The surface covered by the binder combined an exposed β-strand with the face of a neighbouring helix, both part of a DUF922 domain-containing protein from Cloacibacterium. The binder was an 89-residue miniprotein. All structures and effects on binding described here came from prediction, and are at best reasonable guesses rather than measurements.

Target sequence: MKSDSTIVSYSSCGLSYTAFKDKANNKMKVRIDATFDPSKSWKHPIKTKNLNINHEQGHFDIAEIYARKLRKEFLENVKTEKDYQLKFKLIYQVMYGEFLDYQNYYDNITKRGTNDEKQNELDAEIKARLKKLERYKN

Starting binder: MRFLIFYDLIADERIIAVEPPLFVSGSLDDVREKARRRALELHDEHGATVIASIYDRDAGEFVWGPKVSASGDVSLPPPGSELEVLRSR

Structure prediction before any mutation:
């Protein structure tokens, strides 16, 4: 029960990117998105309670935090295809690991949204992290 | 785990990351075979070229995949290598 719920819970929210080289100047460009896969959310009792809906919003907000962190890292570290191949792929690996760790932490502390006090605390933490990265939203 | 494998799906000059990087243990030969098999699966799934890259965390460098010259030019592995079947078009 725990392993199936945990896997499905944060696998519904993810990070994706598409990178390309602008032919006019040979600079790398990227689109990075927080993603939500509704086909995976059907496996959990998300739609029956407001508490569950708020909890799932937290999973997506966490994905947006790490999408913003990735956009920041791209802007700071990547201009060329060499930078993409040698730097960005490794940055992505690190950020994806941190994303998964925070998603697990979020679920563990909030008891998957059944601990209202902890849910409120993590909601505030997530909002603060998003605000600090507001300039890196799409 | 010593090695990281990355998979880039190439479509219309765009690089699409189709799954997170994977930590892998074993010899380099074992890791290269795992990368080849997974790249073939991804190619079959998506119908596009898939390029695998392998990073050696102990050496601090990529040991397989696209080559980057001192001038910054990037080249793919040679034709006839283990990535040959991944070039569909």
């Amino acid at each position: 029960m725990k392993s199936d719920s945990t896997i499905v819970s944060y696998s519904s929210c993810g990070l994706s990117y598409t990178a390309f080289k602008d032919k006019a100047n040979n600079k790398m460009k990227v689109r990075i998105d927080a993603t939500f896969d509704p086909s995976k959310s059907w496996k959990h009792p998300i739609k029956t309670k407001n508490l569950n809906i708020n909890h799932e919003q937290g999973h997506f907000d966490i994905a947006e935090i790490y999408a913003r962190k990735l956009r920041k890292e791209f802007l700071e570290n990547v201009k060329t295809e060499k930078d993409y191949q040698l730097k960005f792929k490794l940055i992505y690996q690190v950020m994806y690991g941190e994303f998964l760790d925070y998603q697990n932490y979020y679920d563990n502390i909030t008891k998957r949204g059944t601990n209202d006090e902890k849910q409120n605390e993590l909601d505030a933490e997530i909002k603060a992290r998003l605000k600090k990265l507001e300039r890196y939203k799409n | 785990m010593r090695f990281l494998i990355f998979y880039d799906l190439i479509a219309d000059e765009r690089i699409i990351a189709v799954e997170p990087p994977l930590f892998v243990s074993g010899s380099l030969d074992d890791v290269r075979e795992k990368a080849r098999r997974r790249a073939l699966e991804l190619h079959d799934e998506h119908g596009a070229t898939v390029i695998a890259s392998i990073y050696d965390r102990d050496a601090g460098e990529f040991v397989w995949g696209p080559k980057v010259s001192a001038s910054g030019d990037v080249s793919l592995p040679p034709p006839g290598s283990e990535l040959e079947v991944l070039r569909s078009r």

The binder's second strand paired with the target strand, with I15 and A17 making backbone hydrogen bonds to target A19 and Y17, respectively. Side chains from its other strands and a loop met the helical face between target Y84 and Y96. A script chose the swaps, and each variant was built on and compared with the incumbent, the best design up to that point.

## Variant 1: D8E/I51T/G72P

In the first strand, D8 lay against target Y84 and hydrogen-bonded to it; I51 and G72 made no lasting contact. Versus the incumbent, D8E/I51T/G72P was predicted to bind worse. E8 added a hydrogen bond to target Y17 and a salt bridge to K89, but the binder shifted and its S53 lost a hydrogen bond to that lysine. The rearrangement may have cost more than the new contacts supplied.

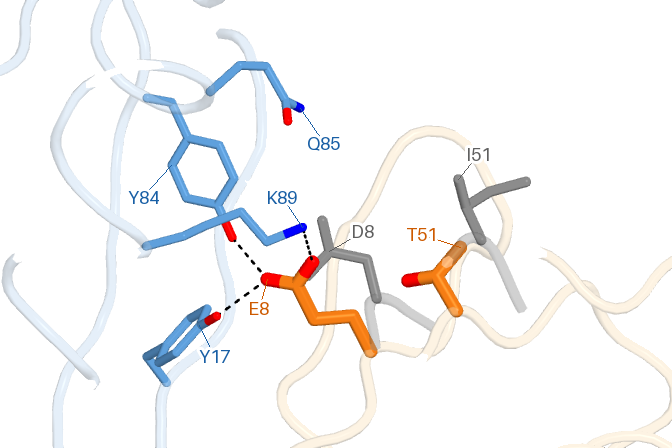
D8E/I51T near target Y17, Y84, Q85 and K89, with old side chains in gray, new ones in orange and target residues in blue. Each close-up shows one of several predicted models, with close polar atoms joined by dashes; the text goes by what most predictions agree on, which may be fewer bonds.

## Variant 2: A70L/G72S

Neither A70, in a loop, nor G72, in the fifth strand, touched the target consistently. The computed binding call for A70L/G72S was a large loss. The binder could no longer be placed reliably. Direct contacts did not explain this, although a disturbed local fold might.

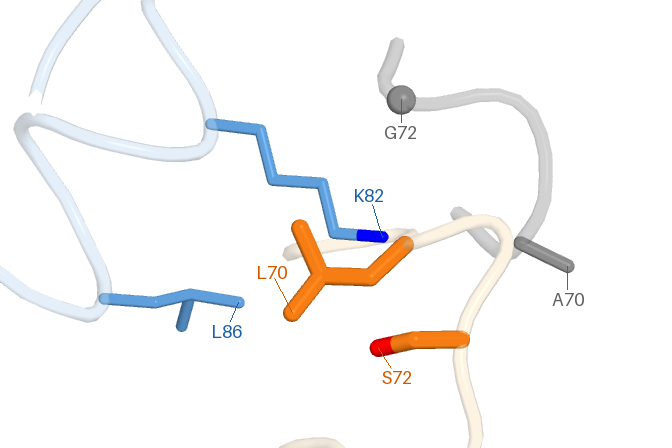
A70L/G72S overlaid on the incumbent's pose, near target K82 and L86.

## Variant 3: R14L/V68D

R14, on the pairing strand, rested on target T18 and F20, while V68 had no steady partner. The predicted grip of R14L/V68D loosened sharply, and no dependable pose emerged. Leucine may have lacked arginine's reach, or aspartate, a poor strand former, may have unsettled the fourth strand.

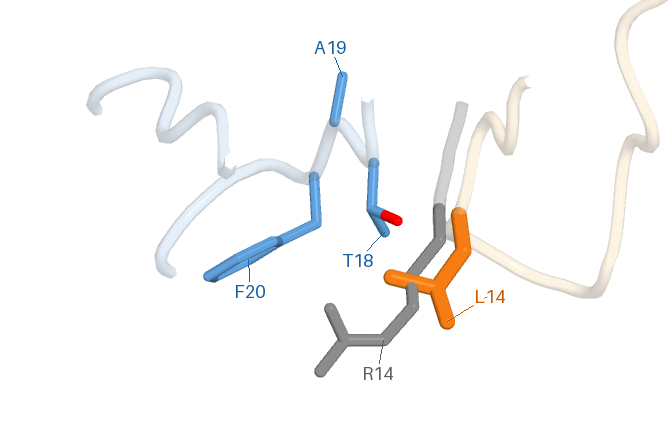
R14L beside target T18, A19 and F20.

## Variant 4: L4A/E13R

L4, in the first strand, leaned on target Q93, and the loop residue E13 formed a salt bridge with target K23. The binder carrying L4A/E13R fell far below the incumbent in predicted binding. Its placement was uncertain. Both swaps were plausible causes, since alanine removed packing surface and arginine brought a positive charge toward a lysine.

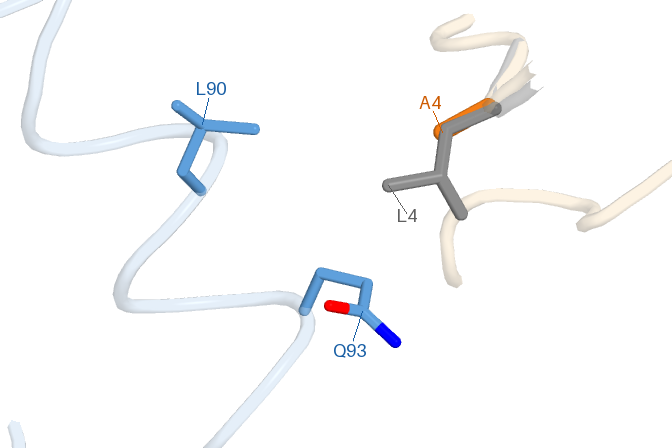
L4A overlaid on the incumbent's pose, near target L90 and Q93.

## Variant 5: Y55F/V68I

Y55, in the third strand, covered target L90; V68 lay outside the contact surface. Carrying Y55F/V68I, the binder was expected to attach less firmly. F55 still covered L90 and I68 gained no partner, so the contacts left the decline unexplained.

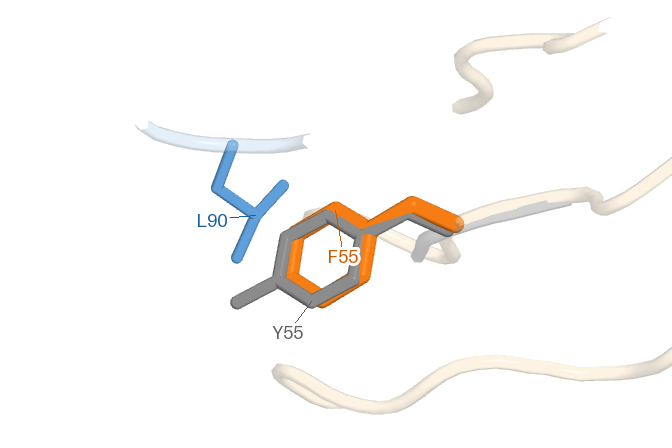
Y55F beside target L90.

## Variant 6: L4Q/G72D

These swaps replaced the leucine against target Q93 and the noncontacting G72. Versus the incumbent, L4Q/G72D was predicted to bind far worse, with no credible docking arrangement. As with L4A, the loss of a bulky nonpolar side chain may have mattered, but every replacement of G72 had also accompanied a decline.

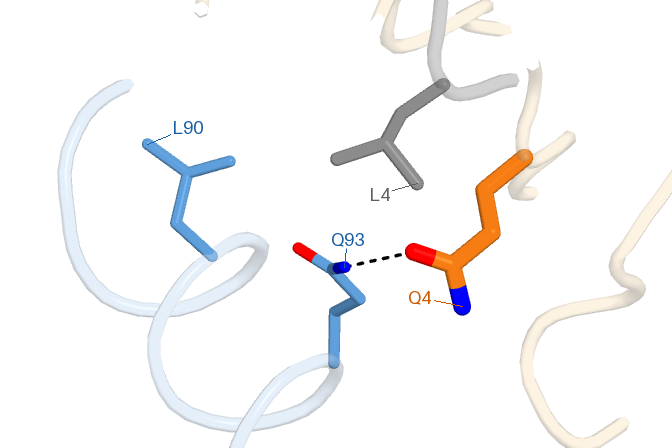
L4Q near target L90 and Q93.

## Variant 7: I15L/A17M/S53Q

Besides pairing through the backbone, I15 touched target A19 and Y84, and A17 touched target Y17. S53 hydrogen-bonded to target K89. The modelled binding call for I15L/A17M/S53Q was a heavy loss. With three interface positions altered and no trustworthy pose, the cause could not be assigned.

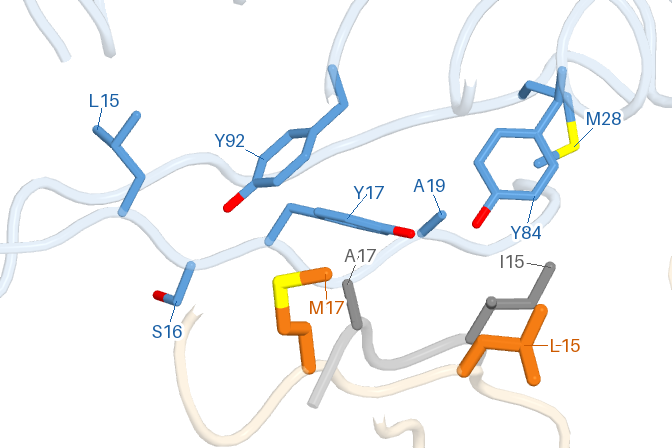
I15L/A17M among target Y17, A19, M28, Y84 and Y92.

## Variant 8: I15V/A70K

I15V trimmed one carbon from the side chain against target A19 and Y84, and A70K charged a loop position without steady contacts. The variant's computed grip loosened greatly, leaving its position unresolved. Valine may have underfilled the space between the target's strand and helix, though the lysine could also have contributed.

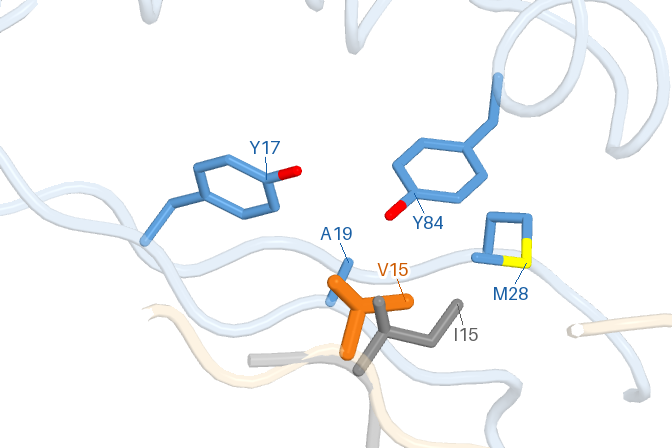
I15V among target Y17, A19, M28 and Y84.

## Variant 9: E13T/V68A

E13 supplied the salt bridge to target K23, whereas V68 had no regular contact. With E13T/V68A, the binder greatly underperformed the incumbent in predicted binding and found no well-defined pose. Threonine, like arginine before it, could not offer K23 a negative charge, while alanine may have weakened the binder's own sheet.

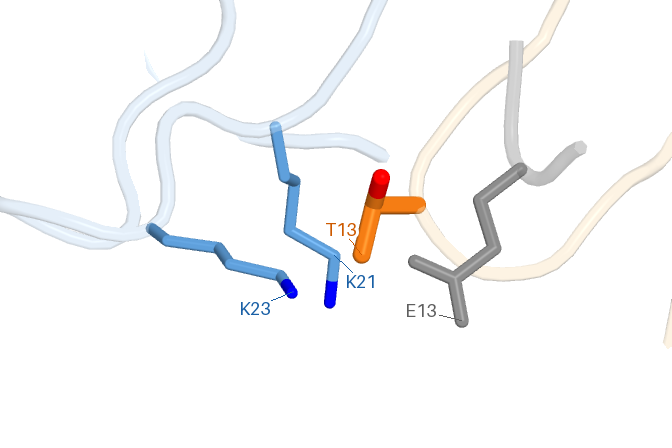
E13T near target K21 and K23.

## Variant 10: F6L/I15M

The first-strand ring of F6 lay across target K89, L90 and Q93, and I15 met target A19 and Y84. Carrying F6L/I15M, the binder was predicted to attach much less firmly. In a shifted pose, L6 met target Y92 and Q93, while M15 kept its backbone bond and reached target M28, E81 and Y84. Binder F62 left target L86, suggesting that the new shapes seated the sheet less well on the helix.

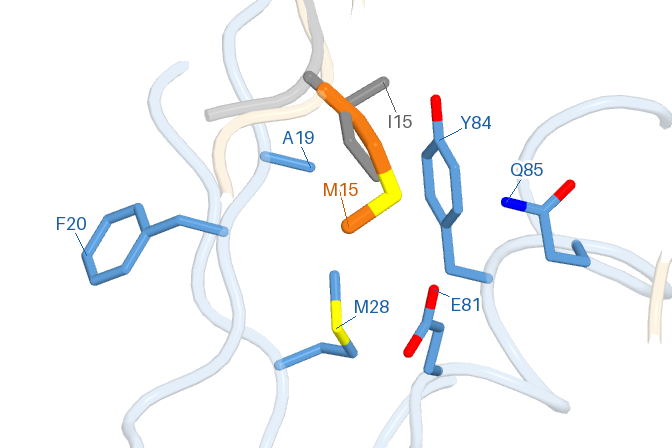
I15M among target A19, M28, E81 and Y84.

## Variant 11: R14A/P66V

R14 spanned target T18 and F20; P66, in the fourth strand, had no stable contact. Versus the incumbent, R14A/P66V bound worse in the prediction. A14 only grazed the target strand, the pose moved, and binder I15 stopped packing against target A19. Arginine's long side chain had probably provided useful cover for this strand.

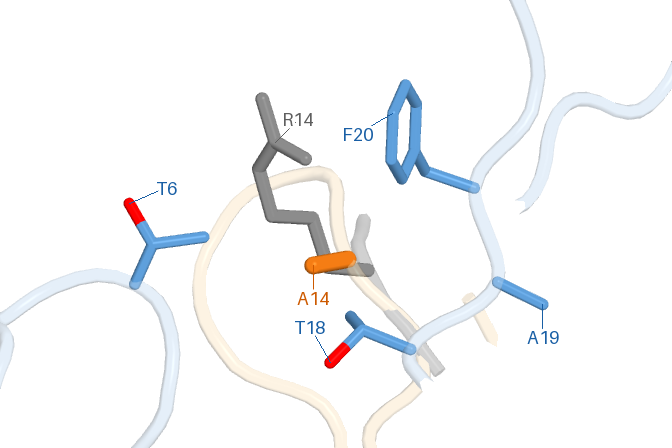
R14A beside target T18, A19 and F20.

## Variant 12: I15L/P20N

I15 contacted target A19 and Y84, and the loop residue P20 rested on target Y96. The predicted binding call for I15L/P20N was a loss. The binder adopted a different pose, in which L15 touched target E81 and Y84 without the backbone bond to A19, and N20 held no contact. Leucine, valine and methionine had all accompanied losses at position 15, suggesting a preference for isoleucine's shape.

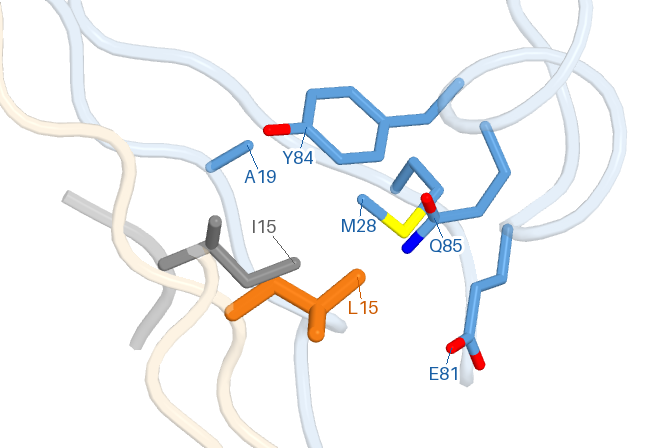
I15L near target A19, E81 and Y84.

## Variant 13: D8M/A17M/V68Y

D8 hydrogen-bonded to target Y84, A17 paired with target Y17, and V68 had no persistent partner. The modelled grip of D8M/A17M/V68Y loosened markedly, and the complex was poorly defined. Removing the carboxylate near the target's tyrosines and K89 was a plausible cause, inseparable here from the other swaps.

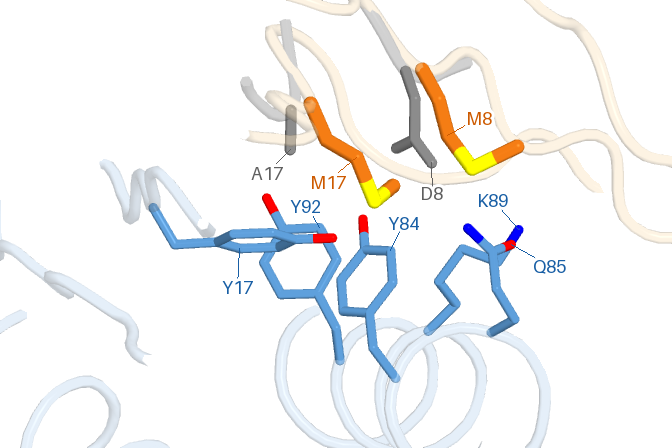
D8M/A17M overlaid on the incumbent's pose, near target Y17, Y84, K89 and Y92.

## Variant 14: A17M/S71D/E84D

A17 sat against target Y17, while binder S71, in a loop, and E84, in the second helix, made no steady contact. The binder carrying A17M/S71D/E84D outperformed the incumbent in predicted binding and replaced it. M17 retained the backbone bond and spread over target S16, Y17 and Y92; neither aspartate engaged the target. The added packing was a likely contributor, though not isolated, and the earlier losses with A17M may have arisen from its companion swaps.

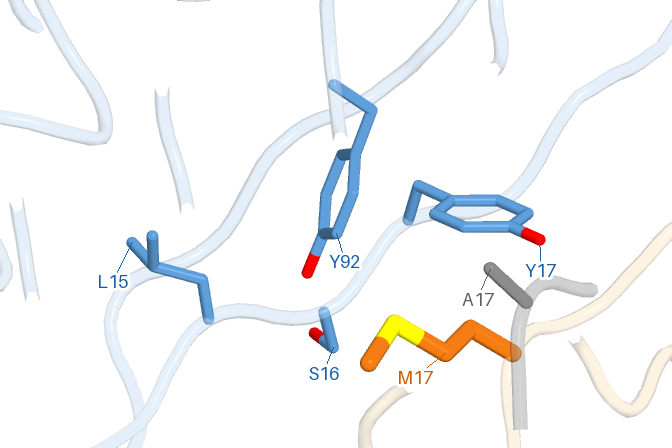
A17M among target S16, Y17 and Y92.

## Variant 15: F6L/I16M/E82N

In the new incumbent, F6 lay against target K89, E82 formed a salt bridge with the same lysine, and I16 brushed target Y17 and T18. Carrying F6L/I16M/E82N, the binder was expected to attach far less firmly. L6 moved to target Y92 and Q93 and M16 met T18, but the salt bridge vanished and binder L83 left target Q85. Weaker engagement of K89 offered a reasonable explanation.

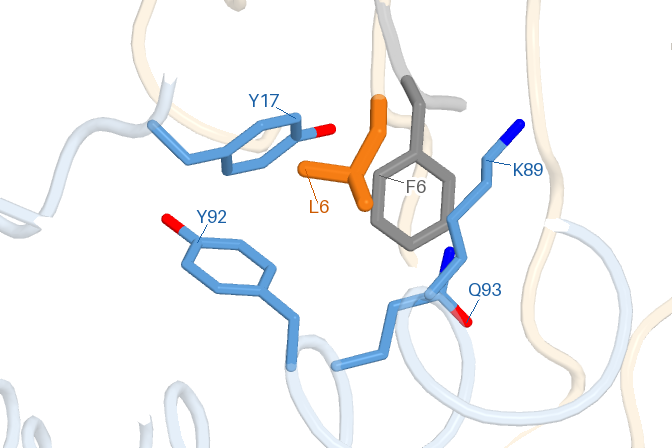
F6L among target Y17, K89, Y92 and Q93.

## Variant 16: I16R/L83V

I16 only skimmed target Y17 and T18, whereas L83, in the second helix, nestled against target E81, Y84 and Q85. Versus the incumbent, I16R/L83V was predicted to bind better, and both swaps were carried forward. The new residues kept the same partners, so contacts did not account for the gain. Arginine may simply have suited a partly exposed strand position.

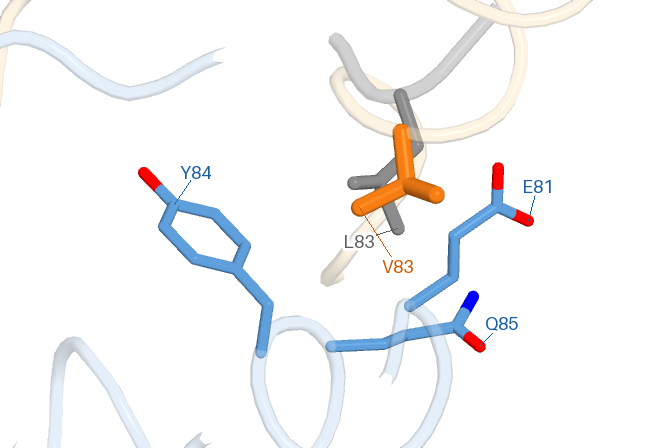
L83V against target E81, Y84 and Q85.

## Variant 17: M17P/G80H

M17 touched target Y17 and Y92 and shared a backbone bond with the former. The backbone of G80, in a loop, hydrogen-bonded to target Q85. The computed binding call for M17P/G80H was a gain, making this variant the incumbent.

Both hydrogen bonds disappeared: P17, lacking an amide hydrogen, rested on target S16 and Y17, and H80 scarcely reached target Q85 and L86. As the pose shifted, binder L4 moved from target Q93 to L100, F6 left target K89 and gained Y96, and S53 hydrogen-bonded to target Q93. A better seat on the helix may have outweighed the lost bonds, but neither swap could be credited alone.

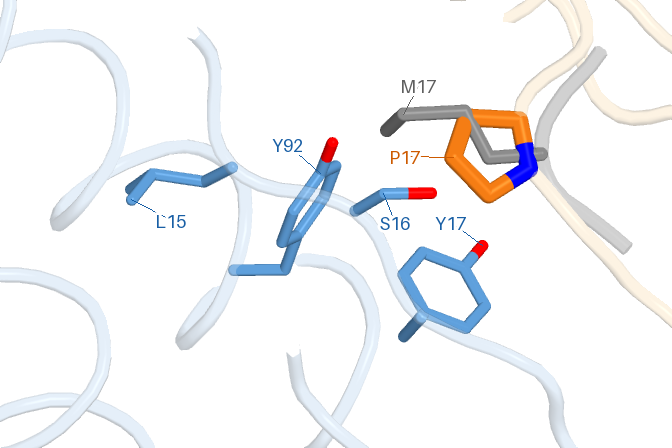
M17P near target S16, Y17 and Y92.

## Variant 18: D8N/E13Y/E61R

D8 now hydrogen-bonded to target Y17 and formed a salt bridge with K89. E13 paired with target K23, and E61, in the fourth strand, lightly touched target L90. The predicted grip of D8N/E13Y/E61R loosened severely, with no reliable placement. Removing the acidic partners of both lysines was the likeliest reason.

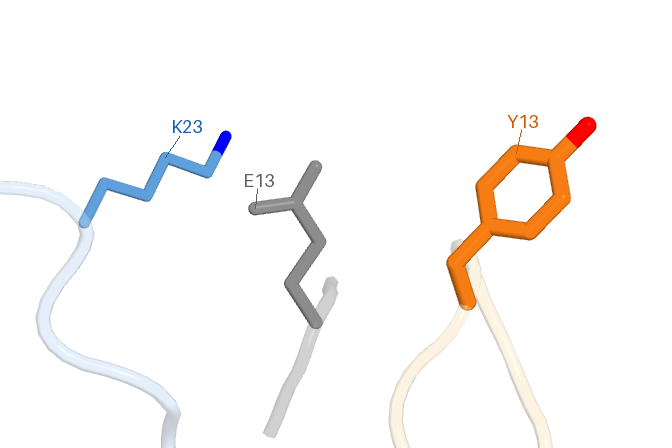
E13Y overlaid on the incumbent's pose, beside target K23.

## The resulting design and the target's preferences

Variant 17 was the best design overall. It differed from the start by I16R/A17P/S71D/G80H/L83V/E84D and was predicted to bind far better, through a confidently modelled interface.

Final binder: MRFLIFYDLIADERIRPVEPPLFVSGSLDDVREKARRRALELHDEHGATVIASIYDRDAGEFVWGPKVSADGDVSLPPPHSEVDVLRSR

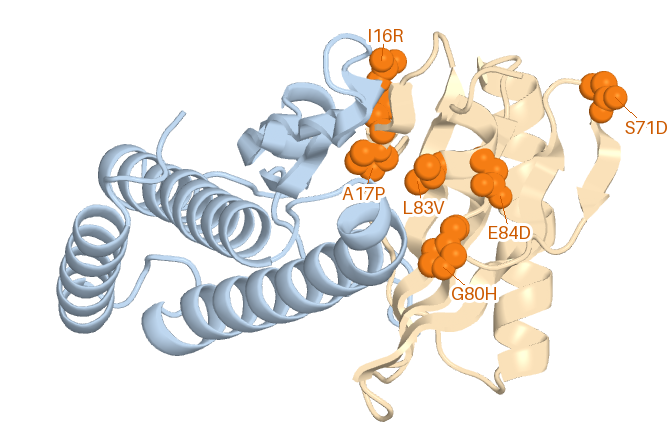
The final complex, with the target in pale blue, the binder in pale orange and side chains that differ from the start as orange spheres.

Because swaps always came in groups, the preferences of single positions remained inferences. Along the target strand, the predictions favored isoleucine at binder position 15, with its backbone bonded to target A19, and a long arginine at 14 over target T18 and F20. Position 17 accommodated methionine or proline against target S16 and Y17, with proline in the best design.

On the helical face, the favored design presented large nonpolar and aromatic groups. Binder L4 and F23 covered target L100, F6 met target Y92, Q93 and Y96, and P21 also lay on Y96. Binder Y55, F62 and W64 together covered target K89, L90, Q93 and V94. From the second helix, V83 fitted against target E81, Y84 and Q85, and binder L86 against target M28.

The predictions also favored complementary polar groups: acids at binder positions 8 and 82 for target K89, and at 13 for target K23. In the final model, binder R57 paired with target D101 and S53 hydrogen-bonded to target Q93.

They disfavored variants that removed those acids, shrank F6 or R14, or replaced L4 or I15. Swaps at binder positions 68, 70 and 72 also consistently accompanied predicted losses, so a lack of target contact did not make a position safe to change.